The target was a cupin type-2 domain-containing protein from Bacillota: MLPKIPPKIIEHANGGKGRIILQPIAGPDILKDKCRVYVKATLEKGCSMGVHQHKGDGEIYYILSGHGLYTDNDTTYEVKPGDAMFCPNGSRHGLENTGEEDLVFMGLIIYDN

The starting binder was a 120-residue nanobody, numbered here sequentially rather than by an antibody scheme: EVQLVESGGRLVRTGGSLRLSCAASGLTDEYDIISWFRQAPGKEREVVADIRIYGPRTWHADFVKGRFTISRDNAKNTVYLQMNSLKPEDTAVYYCARSDGLPTNDPDHWGQGTQVTVSS

Computed backbone of the complex, before any changes:
């Protein structure tokens, strides 16, 4: 069983609104040179992860609970529990909590090497 | 607070070697990333290499692969850039930068820069 890693709170992540709460699932000793990040993320009501470009890696979001608006380069669409999104290397994405409850999702960042 | 101090930039001949140092203090956790960037006159700042402070991950831009090597000595809180086979095109101010690595690898702290000049 992996030990619990303390959450990291980031204000205005990538120019977003409010804060994001990041609970790392595994540290760099396990992720090695394969993945940069594996986290459970929480966006409280009205908070967002700002739109940002991936450089040298790609990211998967998987929605656990709540509702949001996902930005995929030049388009946006609503997301709900069970939805999965992939931002490949060079692309931009962001996520905003548009619901009344916490938006909770998994984030996995894979190096492009 | 994060503090980054570069050193080692100087004038060298084409084909020569040089090692840059970045003394990095105030890093917050195991996800921290230290990068070397460079900016030549009239050009935009570009990433050269990066290293995660913990674990085996390093990365080098294609234009320096085989010539530059990033490394670290955590006991000294120092990141190095070994530069071999230097070309006049490598002339630039070299910056050390820190990213928190979680959620982003975009720099949020910069050193003052150190000048590298490669003469023909």
């Amino acid at each position: 069983m992996l030990p619990k890693i303390p959450p990291k709170i980031i204000e205005h992540a990538n120019g977003g609104k409010g804060r994001i709460i990041l609970q790392p699932i595994a540290g760099p000793d396990i992720l090695k040179d394969k993945c940069r990040v594996y986290v459970k993320a929480t966006l409280e009501k009205g908070c967002s992860m700002g739109v940002h470009q991936h450089k040298g890696d790609g990211e998967i979001y998987y929605i656990l609970s709540g509702h949001g608006l996902y930005t995929d380069n030049d388009t946006t669409y609503e997301v709900k529990p069970g939805d999965a999104m992939f931002c490949p290397n060079g692309s931009r994405h962001g996520l905003e909590n548009t619901g009344e409850e916490d938006l909770v999702f998994m984030g996995l960042i894979i190096y492009d090497n | 607070e994060v503090q980054l101090v570069e050193s080692g930039g100087r004038l060298v001949r084409t084909g020569g070697s040089l090692r840059l140092s970045c003394a990095a203090s105030g890093l917050t956790d195991e996800y921290d990333i230290i990068s070397w960037f460079r900016q030549a006159p009239g050009k935009e700042r570009e990433v050269v290499a990066d290293i995660r402070i913990y674990g085996p991950r390093t990365w080098h831009a294609d234009f320096v692969k085989g010539r530059f090597t990033i490394s670290r000595d955590n006991a000294k809180n120092t990141v190095y850039l070994q530069m071999n086979s230097l070309k006049p095109e490598d002339t630039a101010v070299y910056y050390c930068a820190r990213s928190d690595g979680l959620p982003t690898n975009d720099p949020d702290h910069w050193g003052q820069g150190t000048q590298v000049t490669v003469s023909s």

The site combined nonpolar strand residues, including the target's I10, L22, P24 and V37, with a helix at P28 and charged side chains such as K8, D33, R36 and K55. The nanobody's CDR1 loop lay against K8 and P28, CDR2 reached toward D33 and Y111, and CDR3 covered the nonpolar patch. Every structure and every shift in binding came from computation, not experiment. Each candidate was built on the best design so far, called the parent.

The first candidate changed Y to R at position 31 and R to K at position 57. Recognition of the target was predicted to deteriorate. The binder's Y31 had rested on the target's P24, G27 and P28 and hydrogen-bonded to the backbone of A26. No reliable pose emerged, but a flexible, charged arginine may have been a poor substitute for a ring against prolines.

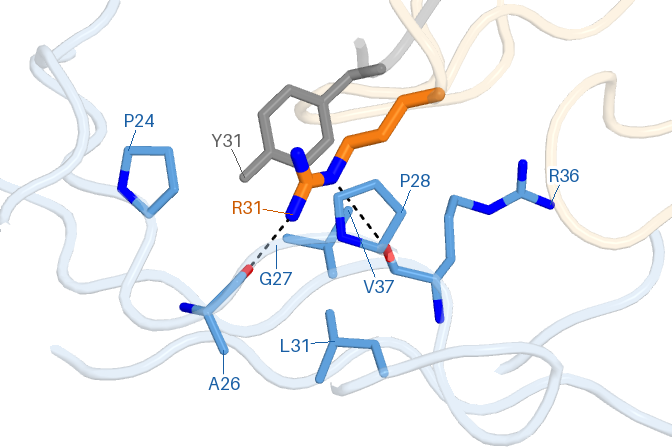
Y to R at position 31, with the old side chain gray, the new one orange, and target residues including P24, A26 and P28 blue. Dashes in these pictures mark polar contacts in a single prediction; the text counts only contacts that most of the models share.

When G to Q at position 101 and T to H at position 104 were modeled, the complex was destabilized. The binder's G101 had bonded through its backbone to the target's R36, while T104 only grazed N14 and R36. Larger side chains might have crowded CDR3, though the placement was too uncertain to tell.

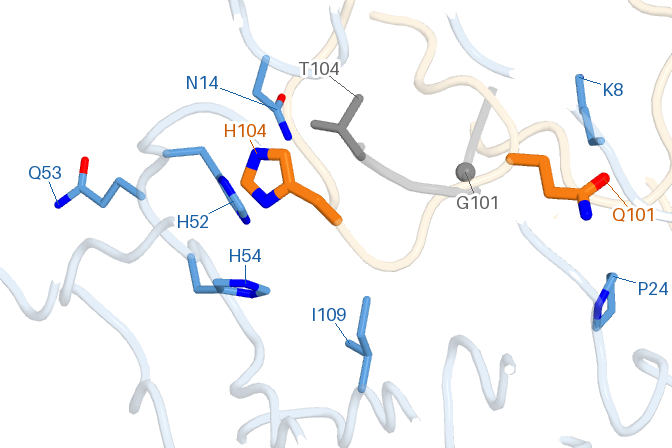
T to H at position 104 and G to Q at position 101, with target K8, N14, H52 and H54.

With Y to N at position 31 and T to P at position 104, the nanobody was expected to associate far less readily than the parent. It could not be placed with confidence. Small, polar asparagine would offer the target's P24 and P28 little of tyrosine's flat surface, a plausible cost.

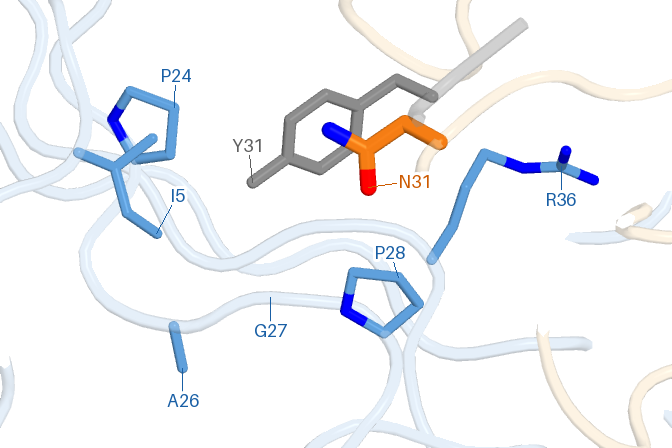
Y to N at position 31, beside target P24, G27 and P28.

Another candidate combined Y to N at position 54, P to V at 56, T to S at 104 and D to I at 106. Predicted recognition was essentially unaltered. Valine took over proline's contact with the target's K32, and serine stayed as peripheral as threonine. Position 54 lost only glancing contacts, but position 106 gave up a salt bridge to the target's K55, suggesting that this bridge was dispensable. The parent stayed.

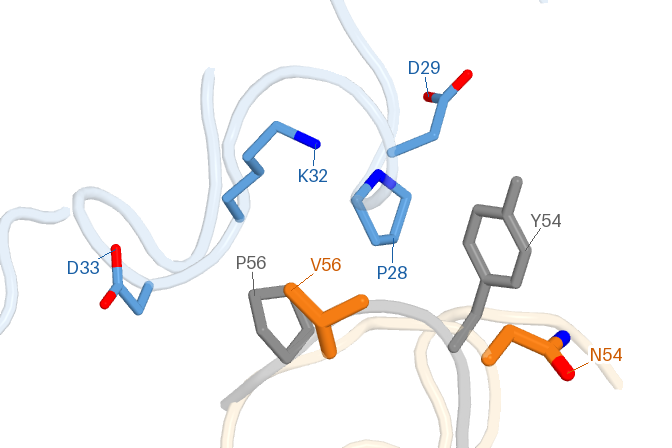
P to V at position 56 and Y to N at position 54, near target P28, D29, K32 and D33.

Modeling Y to F at position 54, L to W at 102, N to V at 105 and D to S at 106 gave a less stable complex. The binder's L102 had sat against the target's L22 and V37, while N105 and D106 both engaged the target's K55. Tryptophan may have been too bulky, but without a trustworthy pose the cause remained open.

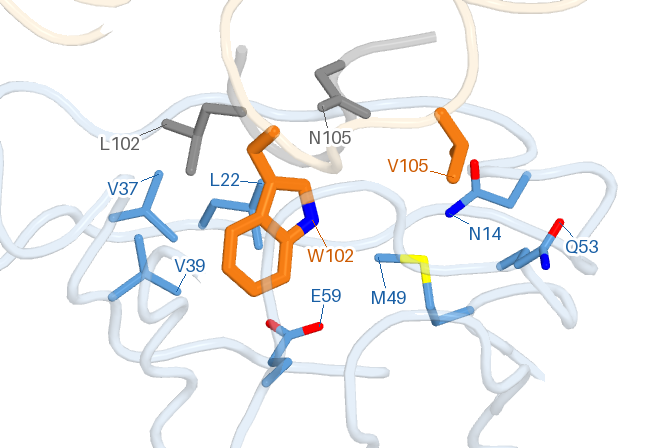
L to W at position 102 and N to V at position 105, with target N14, L22, V37 and M49.

A variant carrying D to P at position 29, R to S at 52, R to D at 57 and N to S at 105 was predicted to associate much less readily. Its pose was unresolved. The replaced side chains had made a salt bridge to the target's K8 and hydrogen bonds to its R36, N113 and K55. The new aspartate might also have repelled the target's D33.

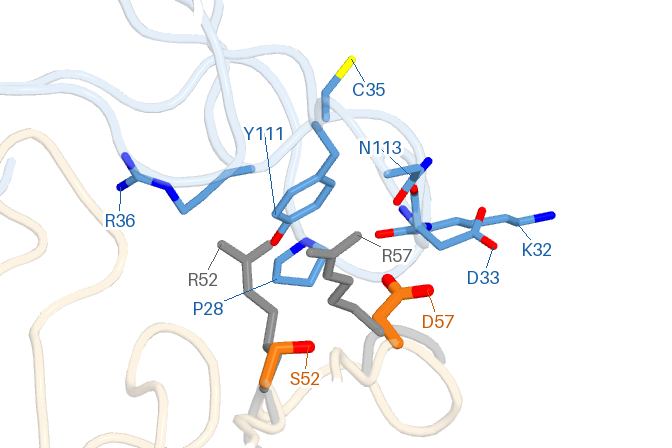
R to D at position 57 and R to S at position 52, laid onto the parent's pose near target D33, R36, Y111 and N113.

Next came D to P at position 29 with G to R at position 101. Recognition was expected to worsen. The new arginine bonded to the target backbone at K32, C35 and R36, but the nanobody shifted, and its Y31 lost hold of the target's P24 and A26. The salt bridge to the target's K8 also vanished. The gains apparently did not cover the losses.

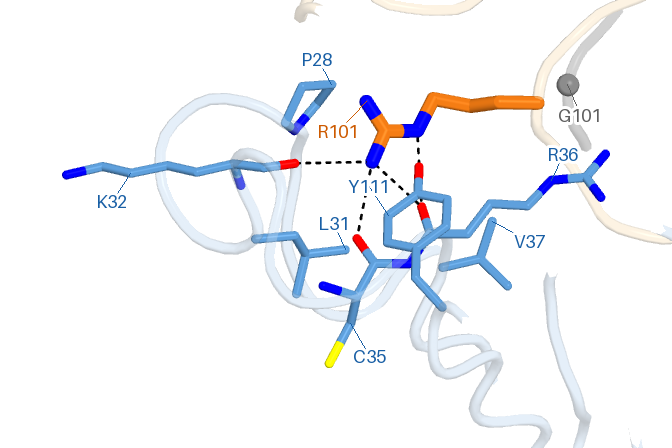
G to R at position 101, among target P28, K32, C35 and R36.

When Y to F at position 31 and N to D at position 105 were modeled, stability hardly changed, and the parent was retained. Phenylalanine still covered the target's P24, G27 and P28 without bonding to A26, suggesting that the ring mattered more than its hydroxyl. The binder's D105 lost asparagine's contacts and approached the target's similarly charged D57, with no evident net penalty.

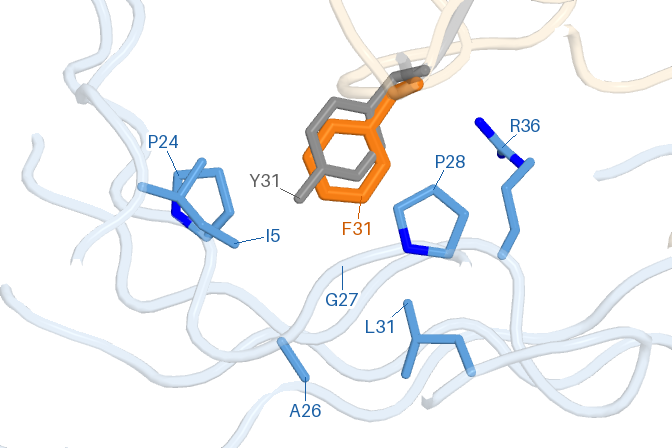
Y to F at position 31, with target P24, A26, G27 and P28.

Pairing Y to F at position 31 with T to P at position 104 gave a nanobody predicted to associate more readily, and it became the parent. Where threonine had hardly touched, P104 nestled against the target's H52, H54 and I109 and made a backbone hydrogen bond to N14. Proline's compact ring may have both filled space and steadied CDR3. The earlier P104 candidate differed only in having asparagine at 31, so phenylalanine was clearly preferred there.

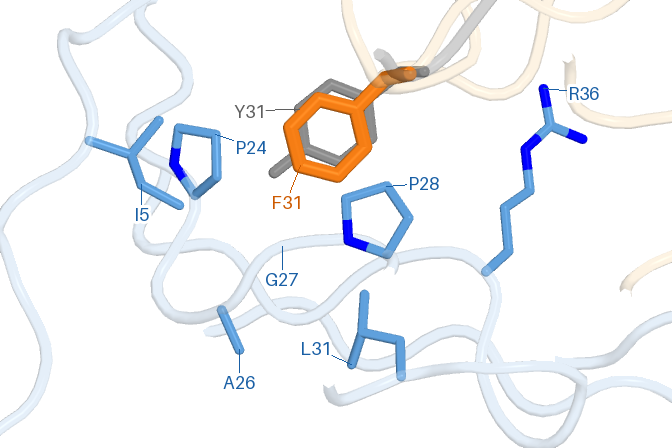
Y to F at position 31, near target I5, P24, P28 and R36.

The following candidate changed F to L at position 31, Y to F at 54, R to N at 57 and W to S at 59. Predicted recognition deteriorated sharply, leaving no dependable pose. Gone were the ring against the target's P24 and P28, the arginine along D33 and Y111, and the tryptophan on G56. Smaller replacements probably left too little contact surface.

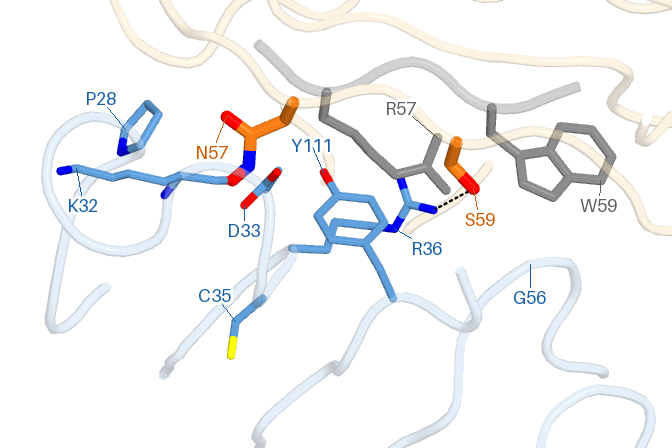
R to N at position 57 and W to S at position 59, with target D33, G56 and Y111.

When G to I at position 55 and P to V at position 103 were modeled, the complex was stabilized, and both were carried forward. Glycine had made no lasting contact, whereas I55 reached the target's P28, K32 and D33. V103 kept proline's contact with the target's I10 but not those with L22 and R36. Meanwhile, the binder's R57 gained hydrogen bonds to the target's N113 and D33 backbone. A snugger CDR2 could explain the gain, though neither substitution was tried alone.

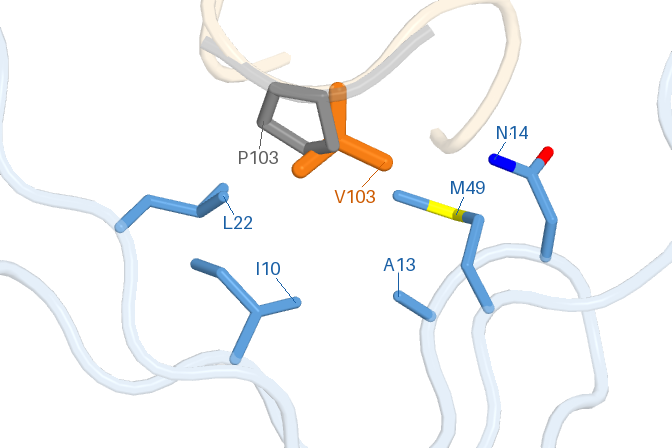
P to V at position 103, beside target I10, L22 and M49.

With D to N at position 29, R to Y at 57, W to E at 59 and L to M at 102, recognition was expected to fall steeply. Methionine kept all of leucine's neighbors, so the damage more likely lay elsewhere. The binder's N29 lost the salt bridge to the target's K8, Y57 lacked arginine's hydrogen bonds, and E59 no longer leaned on the target's K55.

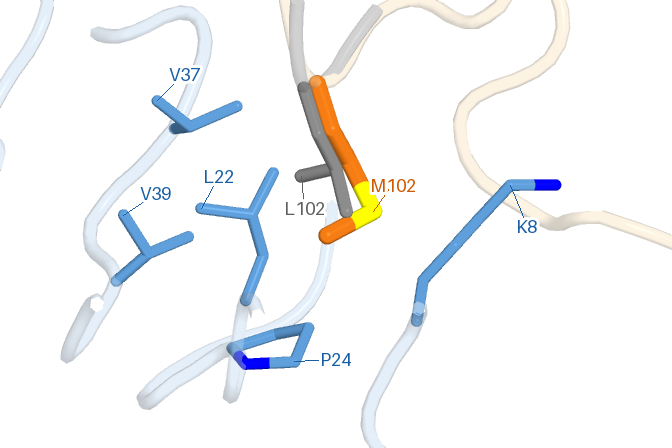
L to M at position 102, among target K8, L22, P24 and V37.

Modeling P to G at position 56, R to K at 57, D to L at 100 and D to N at 106 produced a more stable complex and a new parent. K57 lay along the target's D33 and Y111 and still bonded to N113, while N106 kept the bond to the target's N14 backbone. G56 made no steady contact, but its flexibility may have helped the binder's Y54 form a new hydrogen bond to the target's D29. L100 gave up a salt bridge to the target's K8, so the contacts only partly explained the gain.

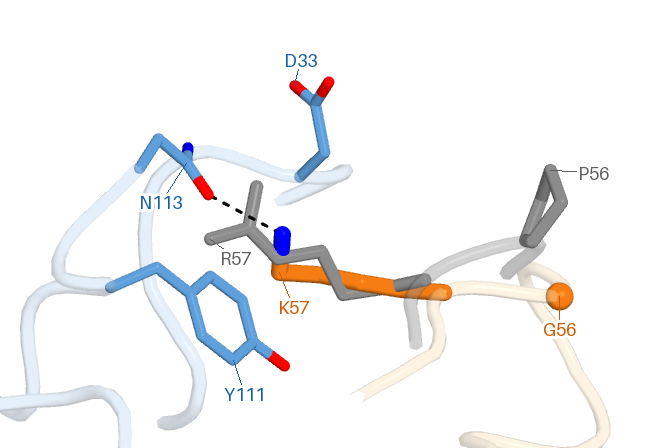
R to K at position 57 and P to G at position 56, with target D33, Y111 and N113.

A candidate with I to L at position 55, W to L at 59, V to A at 103 and N to T at 105 was predicted to associate far less readily than this parent. Both leucines and the threonine still found partners, but alanine only brushed the target's I10 and no longer reached M49. The neighboring P104 also lost its contacts with the target's N14 and H52, hinting that CDR3 had loosened.

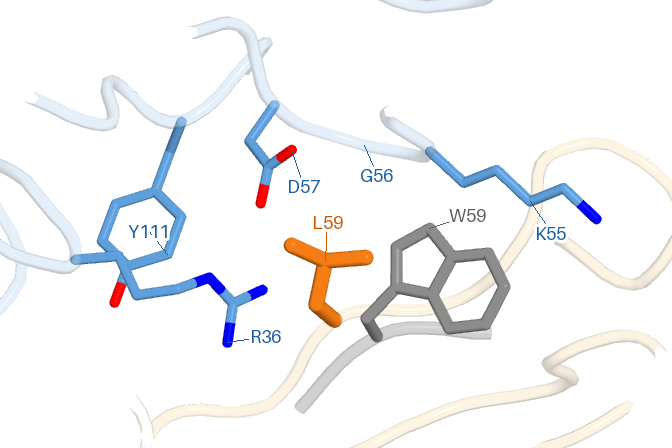
W to L at position 59, near target K55, G56 and Y111.

After K to E at position 57 and N to E at position 106, predicted recognition deteriorated greatly. E57 put a negative charge beside the target's D33 and lost the bond to N113, while E106 lost the bond to the target's N14. Repulsion was a reasonable suspect, consistent with the earlier candidate carrying aspartate at 57.

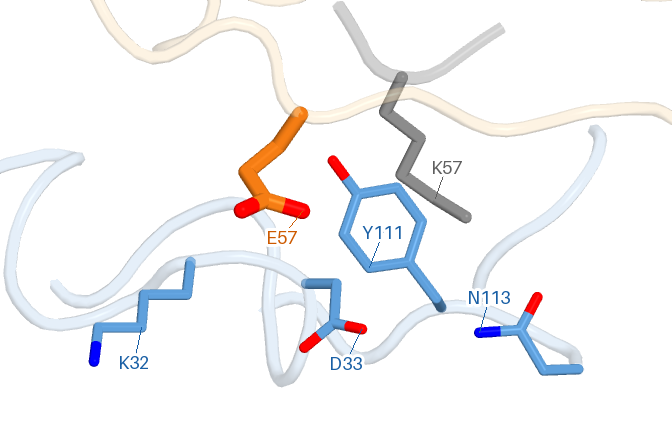
K to E at position 57, beside target K32, D33, Y111 and N113.

When V to I at position 103 and N to G at position 105 were modeled, the complex was about as stable as before, and neither was kept. I103 added contacts with the target's A13, L22 and R36. However, G105 lost a backbone bond to the target's N14, and the binder's L102 slipped off V37, so the effects may have canceled.

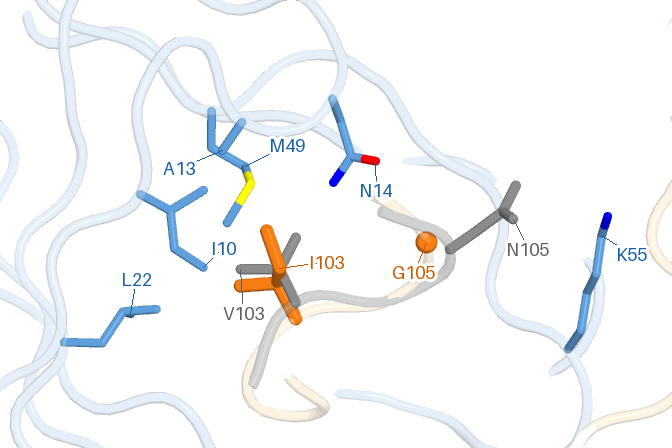
V to I at position 103 and N to G at position 105, with target I10, A13, N14, L22 and M49.

The best design overall carried F31, I55, G56, K57, L100, V103, P104 and N106. It had a confidently modeled interface and was predicted to bind far better than the start: EVQLVESGGRLVRTGGSLRLSCAASGLTDEFDIISWFRQAPGKEREVVADIRIYIGKTWHADFVKGRFTISRDNAKNTVYLQMNSLKPEDTAVYYCARSLGLVPNNPDHWGQGTQVTVSS

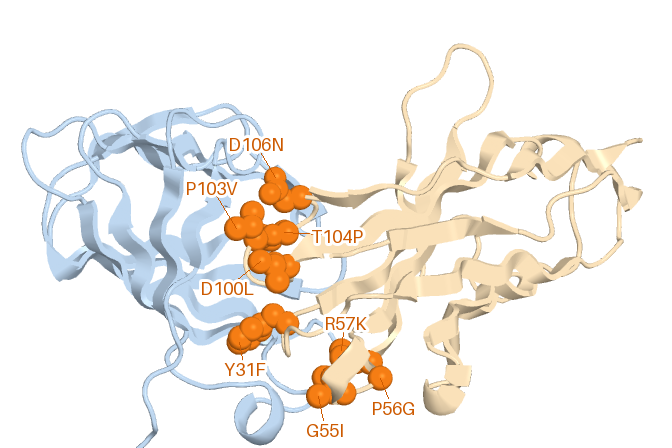
The whole final complex, with the target pale blue, the binder pale orange and side chains that differ from the start as orange spheres.

Because substitutions came in groups, most single-position lessons were inferences. In CDR3, the predictions favored glycine at 101 followed by a nonpolar run: leucine at 102 on the target's L22, P24 and V37, valine or isoleucine at 103 on I10 and M49, and proline at 104 against H52, H54 and I109. In CDR1, they favored an acid at 29 facing the target's K8 and an aromatic ring at 31 over P24 and P28. In CDR2, they favored isoleucine at 55 on the target's P28, a long, positive hydrogen-bond donor at 57 near D33 and N113, and tryptophan at 59 against K55. They disfavored designs that put an acid at 57, removed the ring at 31 or 59, enlarged 101, or shrank 103 to alanine.